Reading an Interface: Mutations in a Minibinder Against an NTF2-Family Protein

The target is a Nuclear transport factor 2 family protein from Bacteroidota, and the binder is a 67-residue minibinder. All structures here are modelled, and every verdict on binding comes from a computed interface score, not from a measurement.

Target sequence: MKQIFAFFCLAFALTACNNAETKTAETTTTEAAAAADVNLPYTLTEPYKDWAIGSKENVAAAMAGLKAFVDKDFTALAAATGDSIQLDFDYFQAKLSRDSAMKFFADARNMYNDLVVTMGDYVSVISADKKTEWVTLWYKQSWKDAKGVADSVNVVNDIRMENGKMVQLDEKVSHYQKKK
Starting binder sequence: GLKPKSLDDVRAAFAKIRAAVDAGGLTQQEREDYLIDLFSILNYQPNVGKDEELFQQWQDLQRRLSQ

In silico complex, binder last:
């Protein structure tokens, strides 16, 4: 059974990958005394940003970017993308200019036929200082490969937004158990 | 993007990219174009991700191009 994978929306198991960059977390005895009444069993590696619910406008902008990718509308996808975008996928991390990102997304899009996104849920969160906003999208992605074989995955995107545009895309994917 | 048809094509592509990185002086656009090529290599030759030596070479090039 071969798993066909594209880096953008698929994950694959690699038997020899034994080194993710691991930083030894320093103990941050953060003096964030407002850490509330709940004991958290882990210490964060960066200070907590006091997240609140962010804007529906940024949810719409992130979804417009995803829809533009599905529709092969790279003019609209470029309009939804910042001057550069950080891509964080399984085994692939790159910061690309908008123009290079469009080449990347065009190449990635060519791996899918009949691509359909079924949106499951969304949230936007914004830091208390208003400088950092993320949109999370949970969705199913379904397509046919070059041989016409149907496939699908569950996707979580975390998308950092600046000035209404995507500037970071973190993608995590899980596969269904196959019977095909 | 780059569309290798065999693992020999992948090895040749890695050699060319490595030579370019070793020589130094790549522009930002050249780095980005090579990163796109590395991504395409995994799409067209997914067995690169299953071969310990080839995948280590892929990861090393990706890291050097991203710095």
């Amino acid at each position: 059974m071969k798993q066909i994978f594209a880096f953008f929306c698929l994950a694959f198991a690699l038997t020899a990958c034994n080194n993710a960059e691991t930083k030894t977390a320093e103990t941050t005895t953060t003096e964030a005394a407002a850490a509330a009444d709940v004991n958290l069993p882990y210490t964060l590696t960066e200070p907590y940003k006091d997240w609140a619910i962010g804007s529906k406008e940024n949810v719409a902008a992130a979804m417009a970017g995803l829809k533009a990718f599905v529709d092969k509308d790279f003019t609209a996808l470029a309009a939804a993308t910042g001057d550069s975008i950080q891509l964080d996928f399984d085994y692939f991390q790159a910061k690309l200019s908008r123009d290079s990102a469009m080449k990347f997304f065009a190449d990635a899009r060519n791996m899918y036929n009949d691509l359909v996104v079924t949106m499951g849920d969304y949230v936007s969160v914004i830091s208390a200082d208003k400088k950092t906003e993320w949109v999370t999208l949970w969705y199913k992605q379904s397509w046919k490969d070059a041989k016409g074989v149907a496939d699908s995955v569950n996707v979580v995107n975390d998308i950092r937004m600046e000035n209404g545009k995507m500037v970071q895309l973190d993608e995590k994917v899980s596969h269904y158990q196959k019977k095909k | 993007g780059l569309k290798p048809k065999s693992l020999d094509d992948v090895r040749a592509a890695f050699a060319k990219i490595r030579a370019a990185v070793d020589a130094g002086g790549l522009t930002q656009q050249e780095r980005e174009d090579y990163l796109i090529d590395l991504f395409s290599i995994l799409n067209y030759q997914p067995n690169v991700g299953k071969d310990e030596e080839l995948f280590q070479q892929w990861q090393d090039l990706q890291r050097r191009l991203s710095q």

The site on the target combines three surfaces. Helices supply Phe7, Phe8, Ser100, Lys103, Phe104, Asp107 and Met111; strands supply Phe89, Phe92 and the stretch from Gln93 to Ser97; loops add Leu10 and Tyr91. It is therefore largely greasy and aromatic, with polar and charged groups among the rings. The binder meets it mainly with helices 2 and 4. Each mutant below is compared with the parent sequence, meaning the best design so far.

1. Binder Ile36, in helix 2, packs against target Ser100 and Lys103, while Lys50, in helix 3, has no steady target contact. What happens when I36M and K50P are made together?
Prediction: the mutant scores far below the parent sequence, which stays in place. Met36 now packs on Ser100 and Phe104, Leu35 reaches Ala94, and Ser66 loses its hydrogen bond to the backbone of Gln93 as the pose shifts. These contacts do not explain so large a loss, and nothing here separates the two mutations.

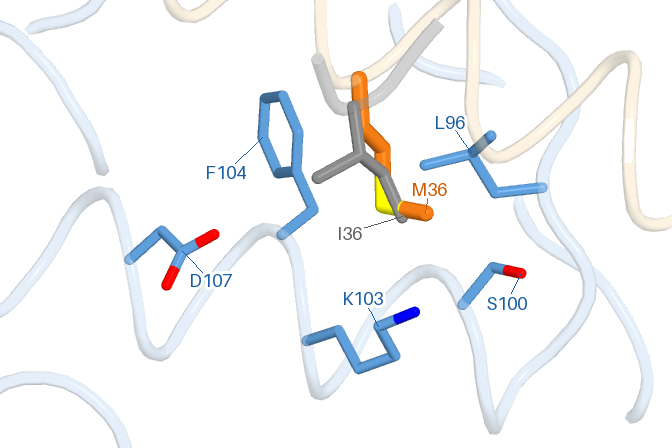
Close-up of I36M, with the old side chain in gray, the new one in orange, and target residues Ser100, Lys103 and Phe104 among those in blue. These views use one predicted model apiece and draw its polar contacts as dashes; the text follows the consensus of the predictions, so the two can differ.

2. Gln29, in helix 2, hydrogen-bonds to target Ser100. Does the design need that side chain, or can Q29G remove it?
Prediction: computed binding is about level, so the parent sequence is kept. Gly29 has no steady contact. Elsewhere, Gln62 gains a hydrogen bond to the backbone of Tyr91 and Ser66 loses its bond to Gln93. The Ser100 hydrogen bond probably contributes little on its own.

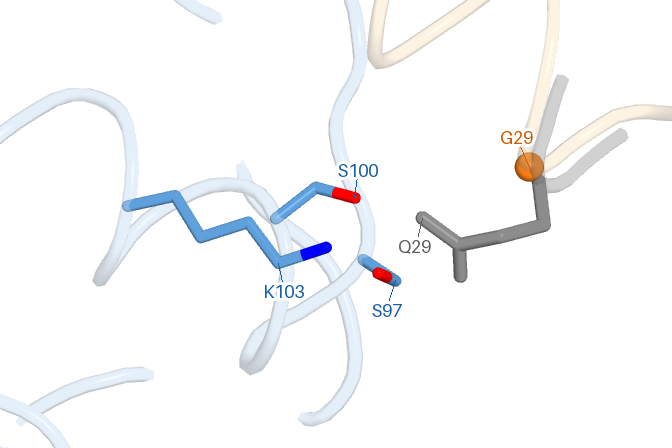
Close-up of Q29G near target residues Ser97, Ser100 and Lys103.

3. Asn43, further along helix 2, packs on target Met111. Would a large aromatic ring, N43F, suit this greasy neighbor better?
Prediction: the mutant underperforms in silico, and the parent sequence stands. Phe43 still packs on Met111, but the pose shifts and the Ser66 bond to the backbone of Gln93 disappears. The likely problem is size: the bulkier ring may not fit without disturbing the rest.

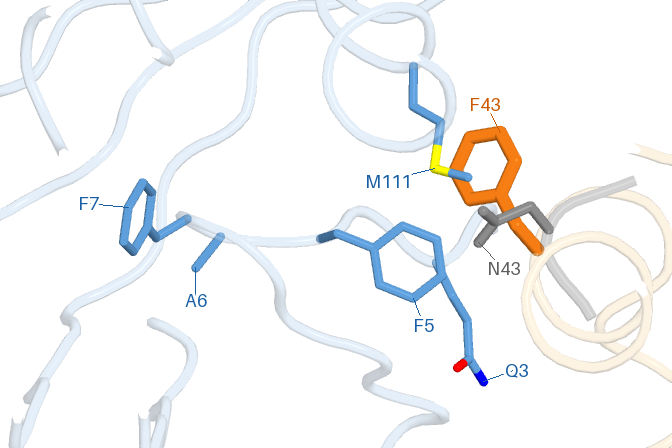
Close-up of N43F with target residues Phe7 and Met111 among those drawn.

4. Phe55, in helix 4, packs on target Tyr91, ring near ring. Can histidine, also a ring but a more polar one, take over in F55H?
Prediction: computed binding goes down, and Phe55 remains. His55 still packs on Tyr91, though the pose shifts. Its greater polarity probably makes it a poorer partner for this aromatic surface.

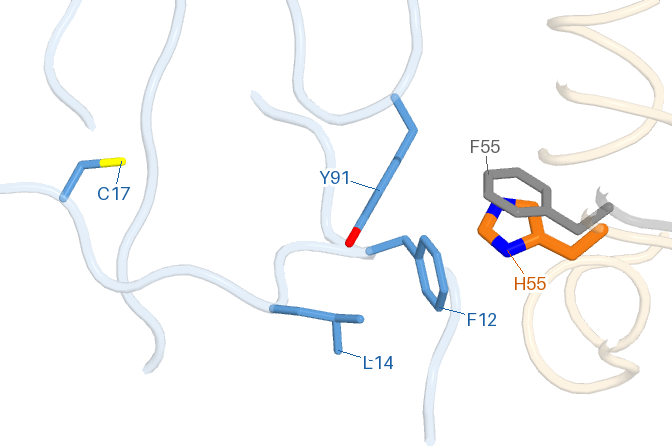
Close-up of F55H beside target residue Tyr91.

5. Glu32, in helix 2, packs on target Leu96, Ser97 and Ser100. Its side chain also hydrogen-bonds to the backbone of Ser97 and to the Ser97 and Ser100 side chains. What does E32G do?
Prediction: a large loss, so the parent sequence is unchanged. The model no longer places this region reliably, so no new contacts can be read from it. Glycine has no side chain with which to replace the glutamate's interactions, which is the likely reason.

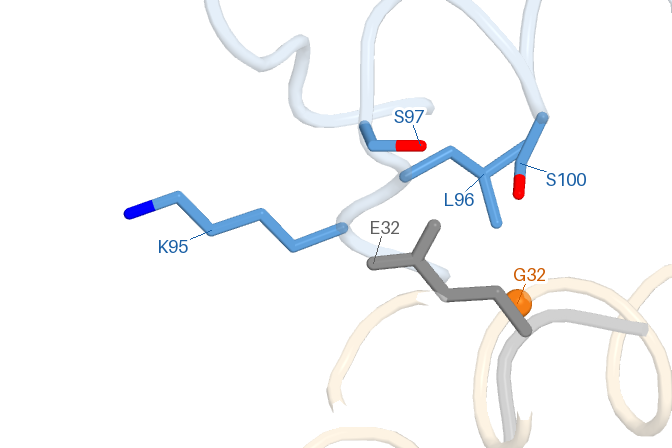
Close-up of E32G near target residues Leu96, Ser97 and Ser100.

6. Leu35, in helix 2, sits only marginally against target Phe92 and Ala94. Does trimming it slightly, with L35V, matter?
Prediction: no real change in computed binding, and Leu35 is retained. Val35 packs on Phe92 in a shifted pose. Both side chains are greasy, so the small difference in size seems tolerable.

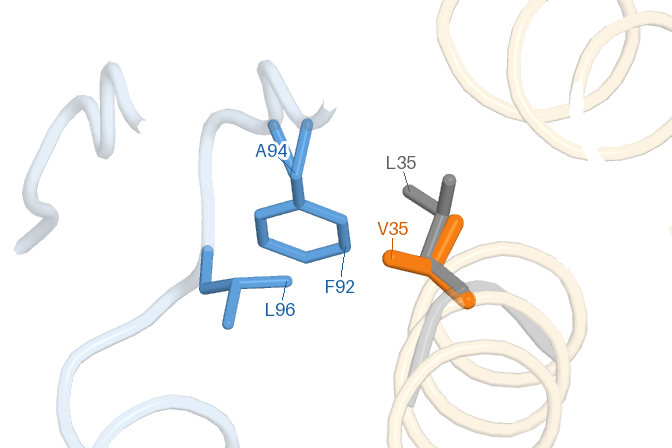
Close-up of L35V near target residues Phe92 and Ala94.

7. Phe39, in helix 2, packs on four target residues: Phe8, Phe92, Phe104 and Ala108. Is a smaller greasy side chain enough, as in F39L?
Prediction: the mutant scores below the parent sequence, which is kept. Leu39 holds on to Phe92 and Phe104 but loses Phe8 and Ala108, while Leu35 gains packing on Phe92. Leucine is probably too small to cover the same surface.

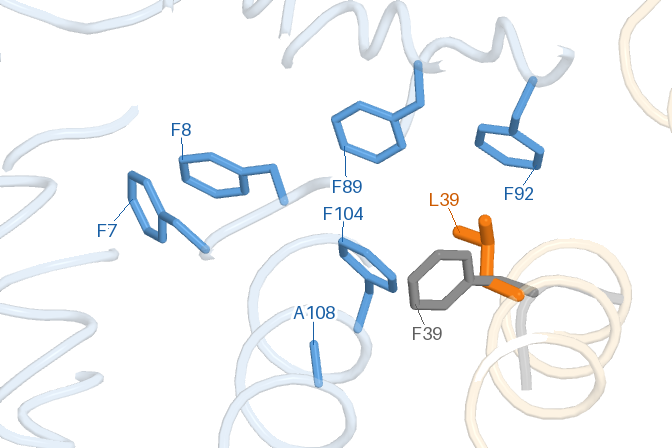
Close-up of F39L among target residues Phe8, Phe92, Phe104 and Ala108.

8. Gly49, in helix 3, has no steady target contact. Could a long, positively charged side chain, G49K, find something to do?
Prediction: the mutant outperforms the parent sequence in silico and replaces it, so G49K is carried forward. Lys49 forms a salt bridge with target Asp90 and packs on Tyr91 in a shifted pose. Opposite charges attract, which plausibly accounts for the gain.

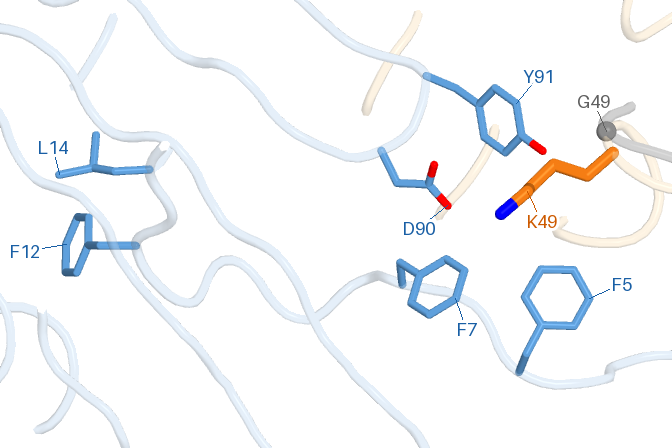
Close-up of G49K with target residues Asp90 and Tyr91 among those drawn.

9. In the new parent sequence, Phe39 packs on target Phe89, Phe92 and Phe104. How does methionine, greasy but not aromatic, compare in F39M?
Prediction: roughly a tie, and Phe39 stays. Met39 keeps Phe92 and Phe104 but not Phe89, and the backbone of Gly1 loses its hydrogen bond to Asp107. In return, Leu35 packs on Phe92 and Ala94, and Ile36 on Lys103. Those gains may offset the losses.

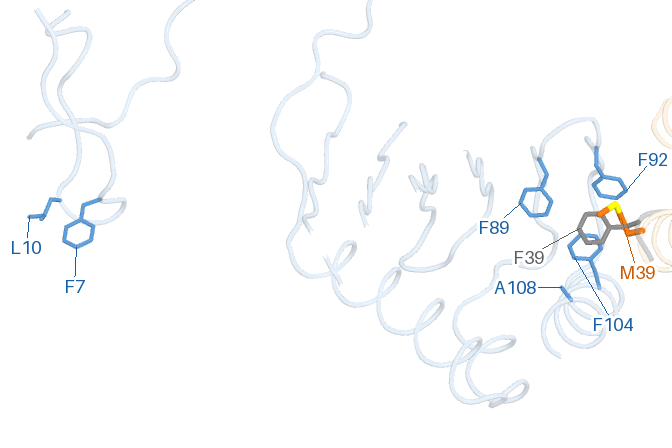
Close-up of F39M among target residues Phe89, Phe92 and Phe104.

10. Glu32 still packs on target Leu96 and Ser100 and hydrogen-bonds to the Ser97 backbone and to Ser97 and Ser100. Ile36 packs on Ser100 and Phe104. What if both shrink, with E32A and I36V?
Prediction: computed binding falls sharply, so neither mutation is carried forward. The modelled interface is too uncertain to read at either position. Alanine cannot make the glutamate's hydrogen bonds, a plausible cause, but the share due to I36V remains unknown.

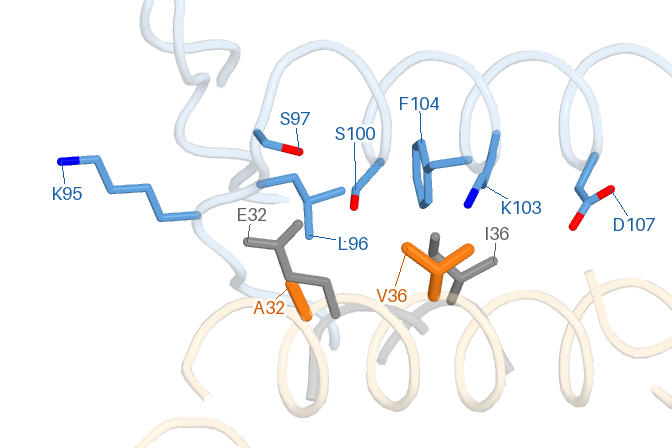
Close-up of E32A and I36V with target residues Leu96, Ser97, Ser100 and Phe104 among those drawn.

11. Gln62, in helix 4, packs on target Phe92, and its side chain hydrogen-bonds to the backbones of Tyr91 and Gln93. Does the larger Q62Y add to this?
Prediction: the mutant underperforms, leaving the parent sequence in place. Tyr62 keeps Phe92 and the Gln93 backbone bond, and adds packing and a hydrogen bond to Gln93 itself; Leu35 also packs on Phe92. Only the bond to the Tyr91 backbone is lost, so the contacts do not clearly explain the result.

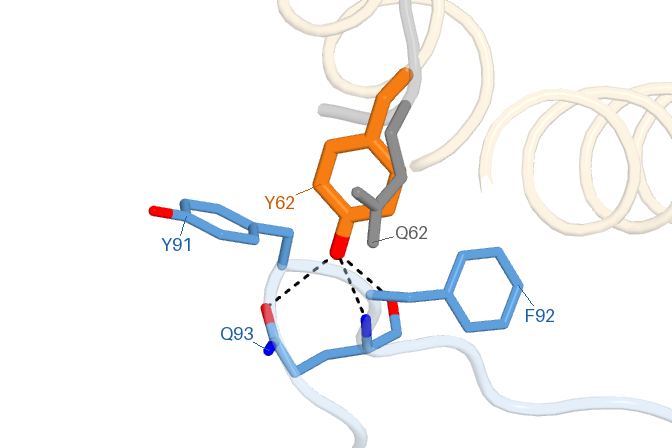
Close-up of Q62Y near target residues Tyr91, Phe92 and Gln93.

12. Ile36 packs on target Ser100 and Phe104, with Lys103 and Asp107 also in the neighborhood. Does a negative charge work here, as in I36D?
Prediction: a severe loss, and Ile36 remains. Asp36 still packs on Phe104 but no longer on Ser100, and it lies close to Asp107. Two negative charges repel, which probably hurts, as does giving up a greasy side chain.

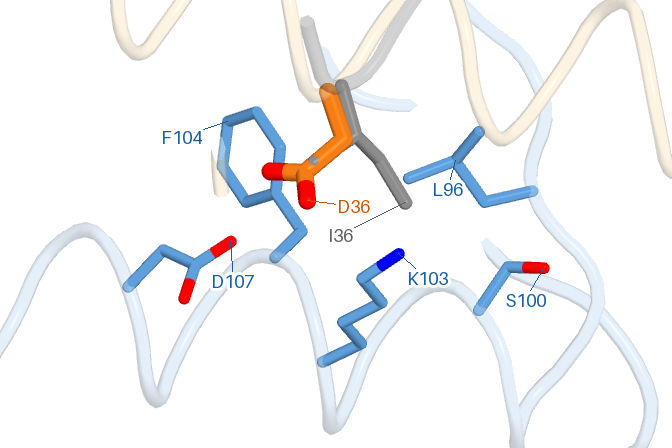
Close-up of I36D near target residues Ser100, Phe104 and Asp107.

13. F55H returns, this time with Lys49 present. Phe55 again packs on target Tyr91. Does the new background change the answer?
Prediction: the mutant again scores below the parent sequence, which keeps Phe55. His55 still touches Tyr91, so the contact itself survives. The more polar ring again looks like the weaker match.

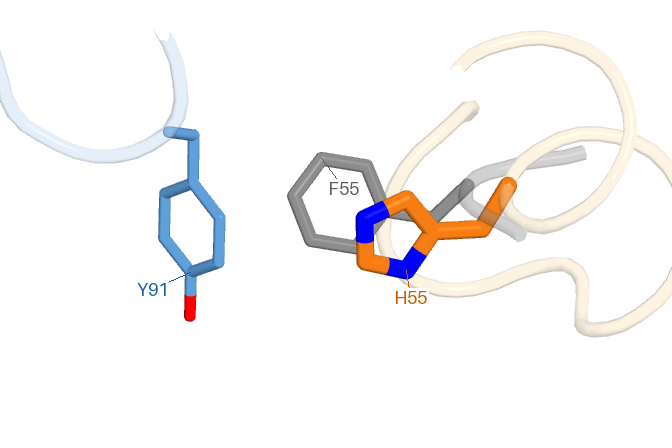
Close-up of F55H beside target residue Tyr91.

14. Lys3, in a loop, has no steady target contact, and Ser66, in helix 4, only grazes Gln93. What do K3R and S66A do together?
Prediction: computed binding goes up, and both mutations join G49K in the parent sequence. Arg3 comes just within reach of target Asn110, Ala66 still only grazes Gln93, and Leu35 now packs on Phe92 and Ala94. These modest changes do not fully explain the gain, nor show which mutation brings it.

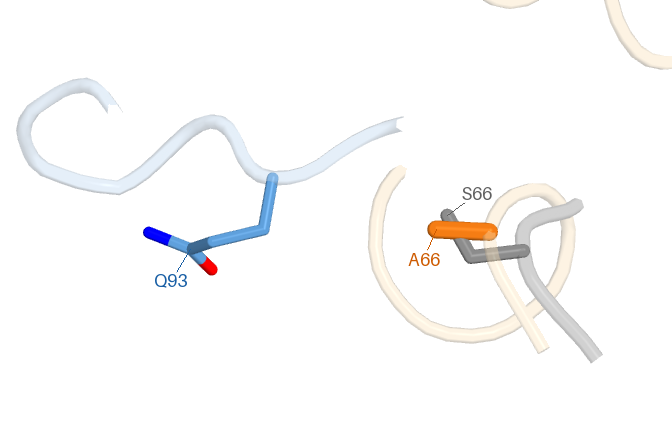
Close-up of S66A near target residue Gln93.

15. Phe39 now packs on target Phe8, Leu10, Phe89, Phe92 and Phe104, while Gln59, in helix 4, is only marginally near Tyr91. What follows from F39I with Q59N?
Prediction: a large loss, so both original residues stay. Ile39 keeps only Phe92 and Phe104, Asn59 remains marginal, the Gly1 backbone loses its bond to Asp107, and Ile36 loses Phe104. Isoleucine's smaller size is a likely contributor, though the pair is not separated.

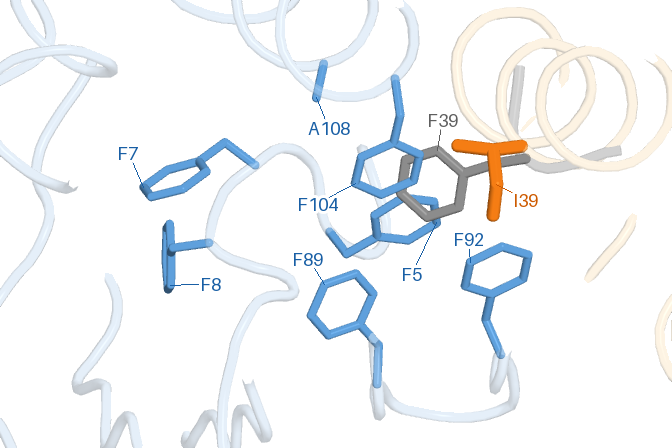
Close-up of F39I among target residues Phe8, Phe89, Phe92 and Phe104.

16. Phe55 packs on target Tyr91. Does a larger aromatic, F55W, improve on it?
Prediction: neither better nor worse to any clear degree, so Phe55 is kept. Trp55 packs on Tyr91, and Ser40 gains a hydrogen bond to Asp107, but Lys49 no longer packs on Tyr91. Keeping an aromatic, less polar ring probably preserves what matters.

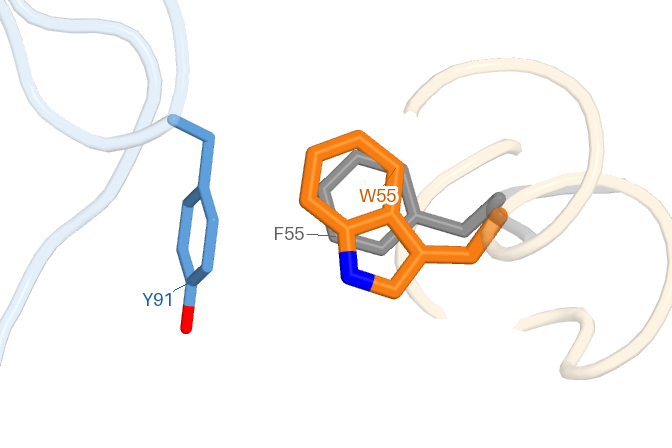
Close-up of F55W beside target residue Tyr91.

The best design overall is the parent sequence carrying G49K, K3R and S66A, and it is predicted to score far above the start.

Final binder sequence: GLRPKSLDDVRAAFAKIRAAVDAGGLTQQEREDYLIDLFSILNYQPNVKKDEELFQQWQDLQRRLAQ

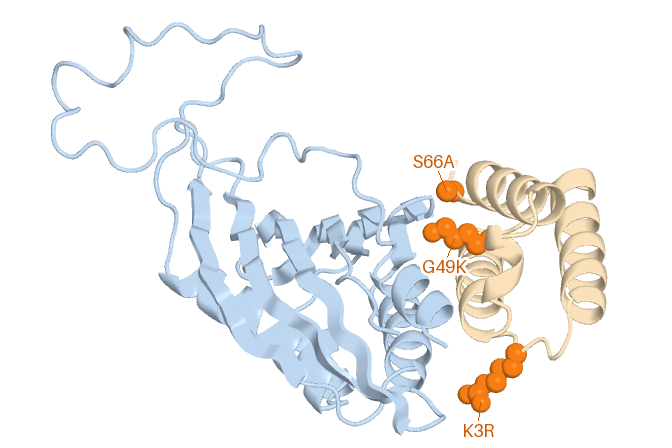
The whole final complex, with the target in pale blue, the binder in pale orange, and the side chains that differ from the start as orange spheres.

What does this target want from a binder? The predictions favor a glutamate at 32, facing Leu96, Ser97 and Ser100: both mutants lacking it fall sharply, one of them by that change alone. At 36 they favor a greasy side chain and warn against a negative charge near Asp107; the methionine and valine results are clouded by partner mutations. Position 39 wants a large greasy side chain to fill the pocket lined by Phe92 and Phe104. Phenylalanine and methionine score alike, leucine does worse, and isoleucine fares badly in a pair. Position 55 wants an aromatic, weakly polar ring against Tyr91, so phenylalanine or tryptophan suits it better than histidine.

Lysine at 49 is favored near Asp90 and Tyr91, although only the Tyr91 packing appears in the final model. Extra bulk is best avoided at 43 and 62, where asparagine and glutamine score better than the larger rings tried. Positions 29 and 35 look more forgiving. The benefit of K3R with S66A belongs to the pair until each is tested alone.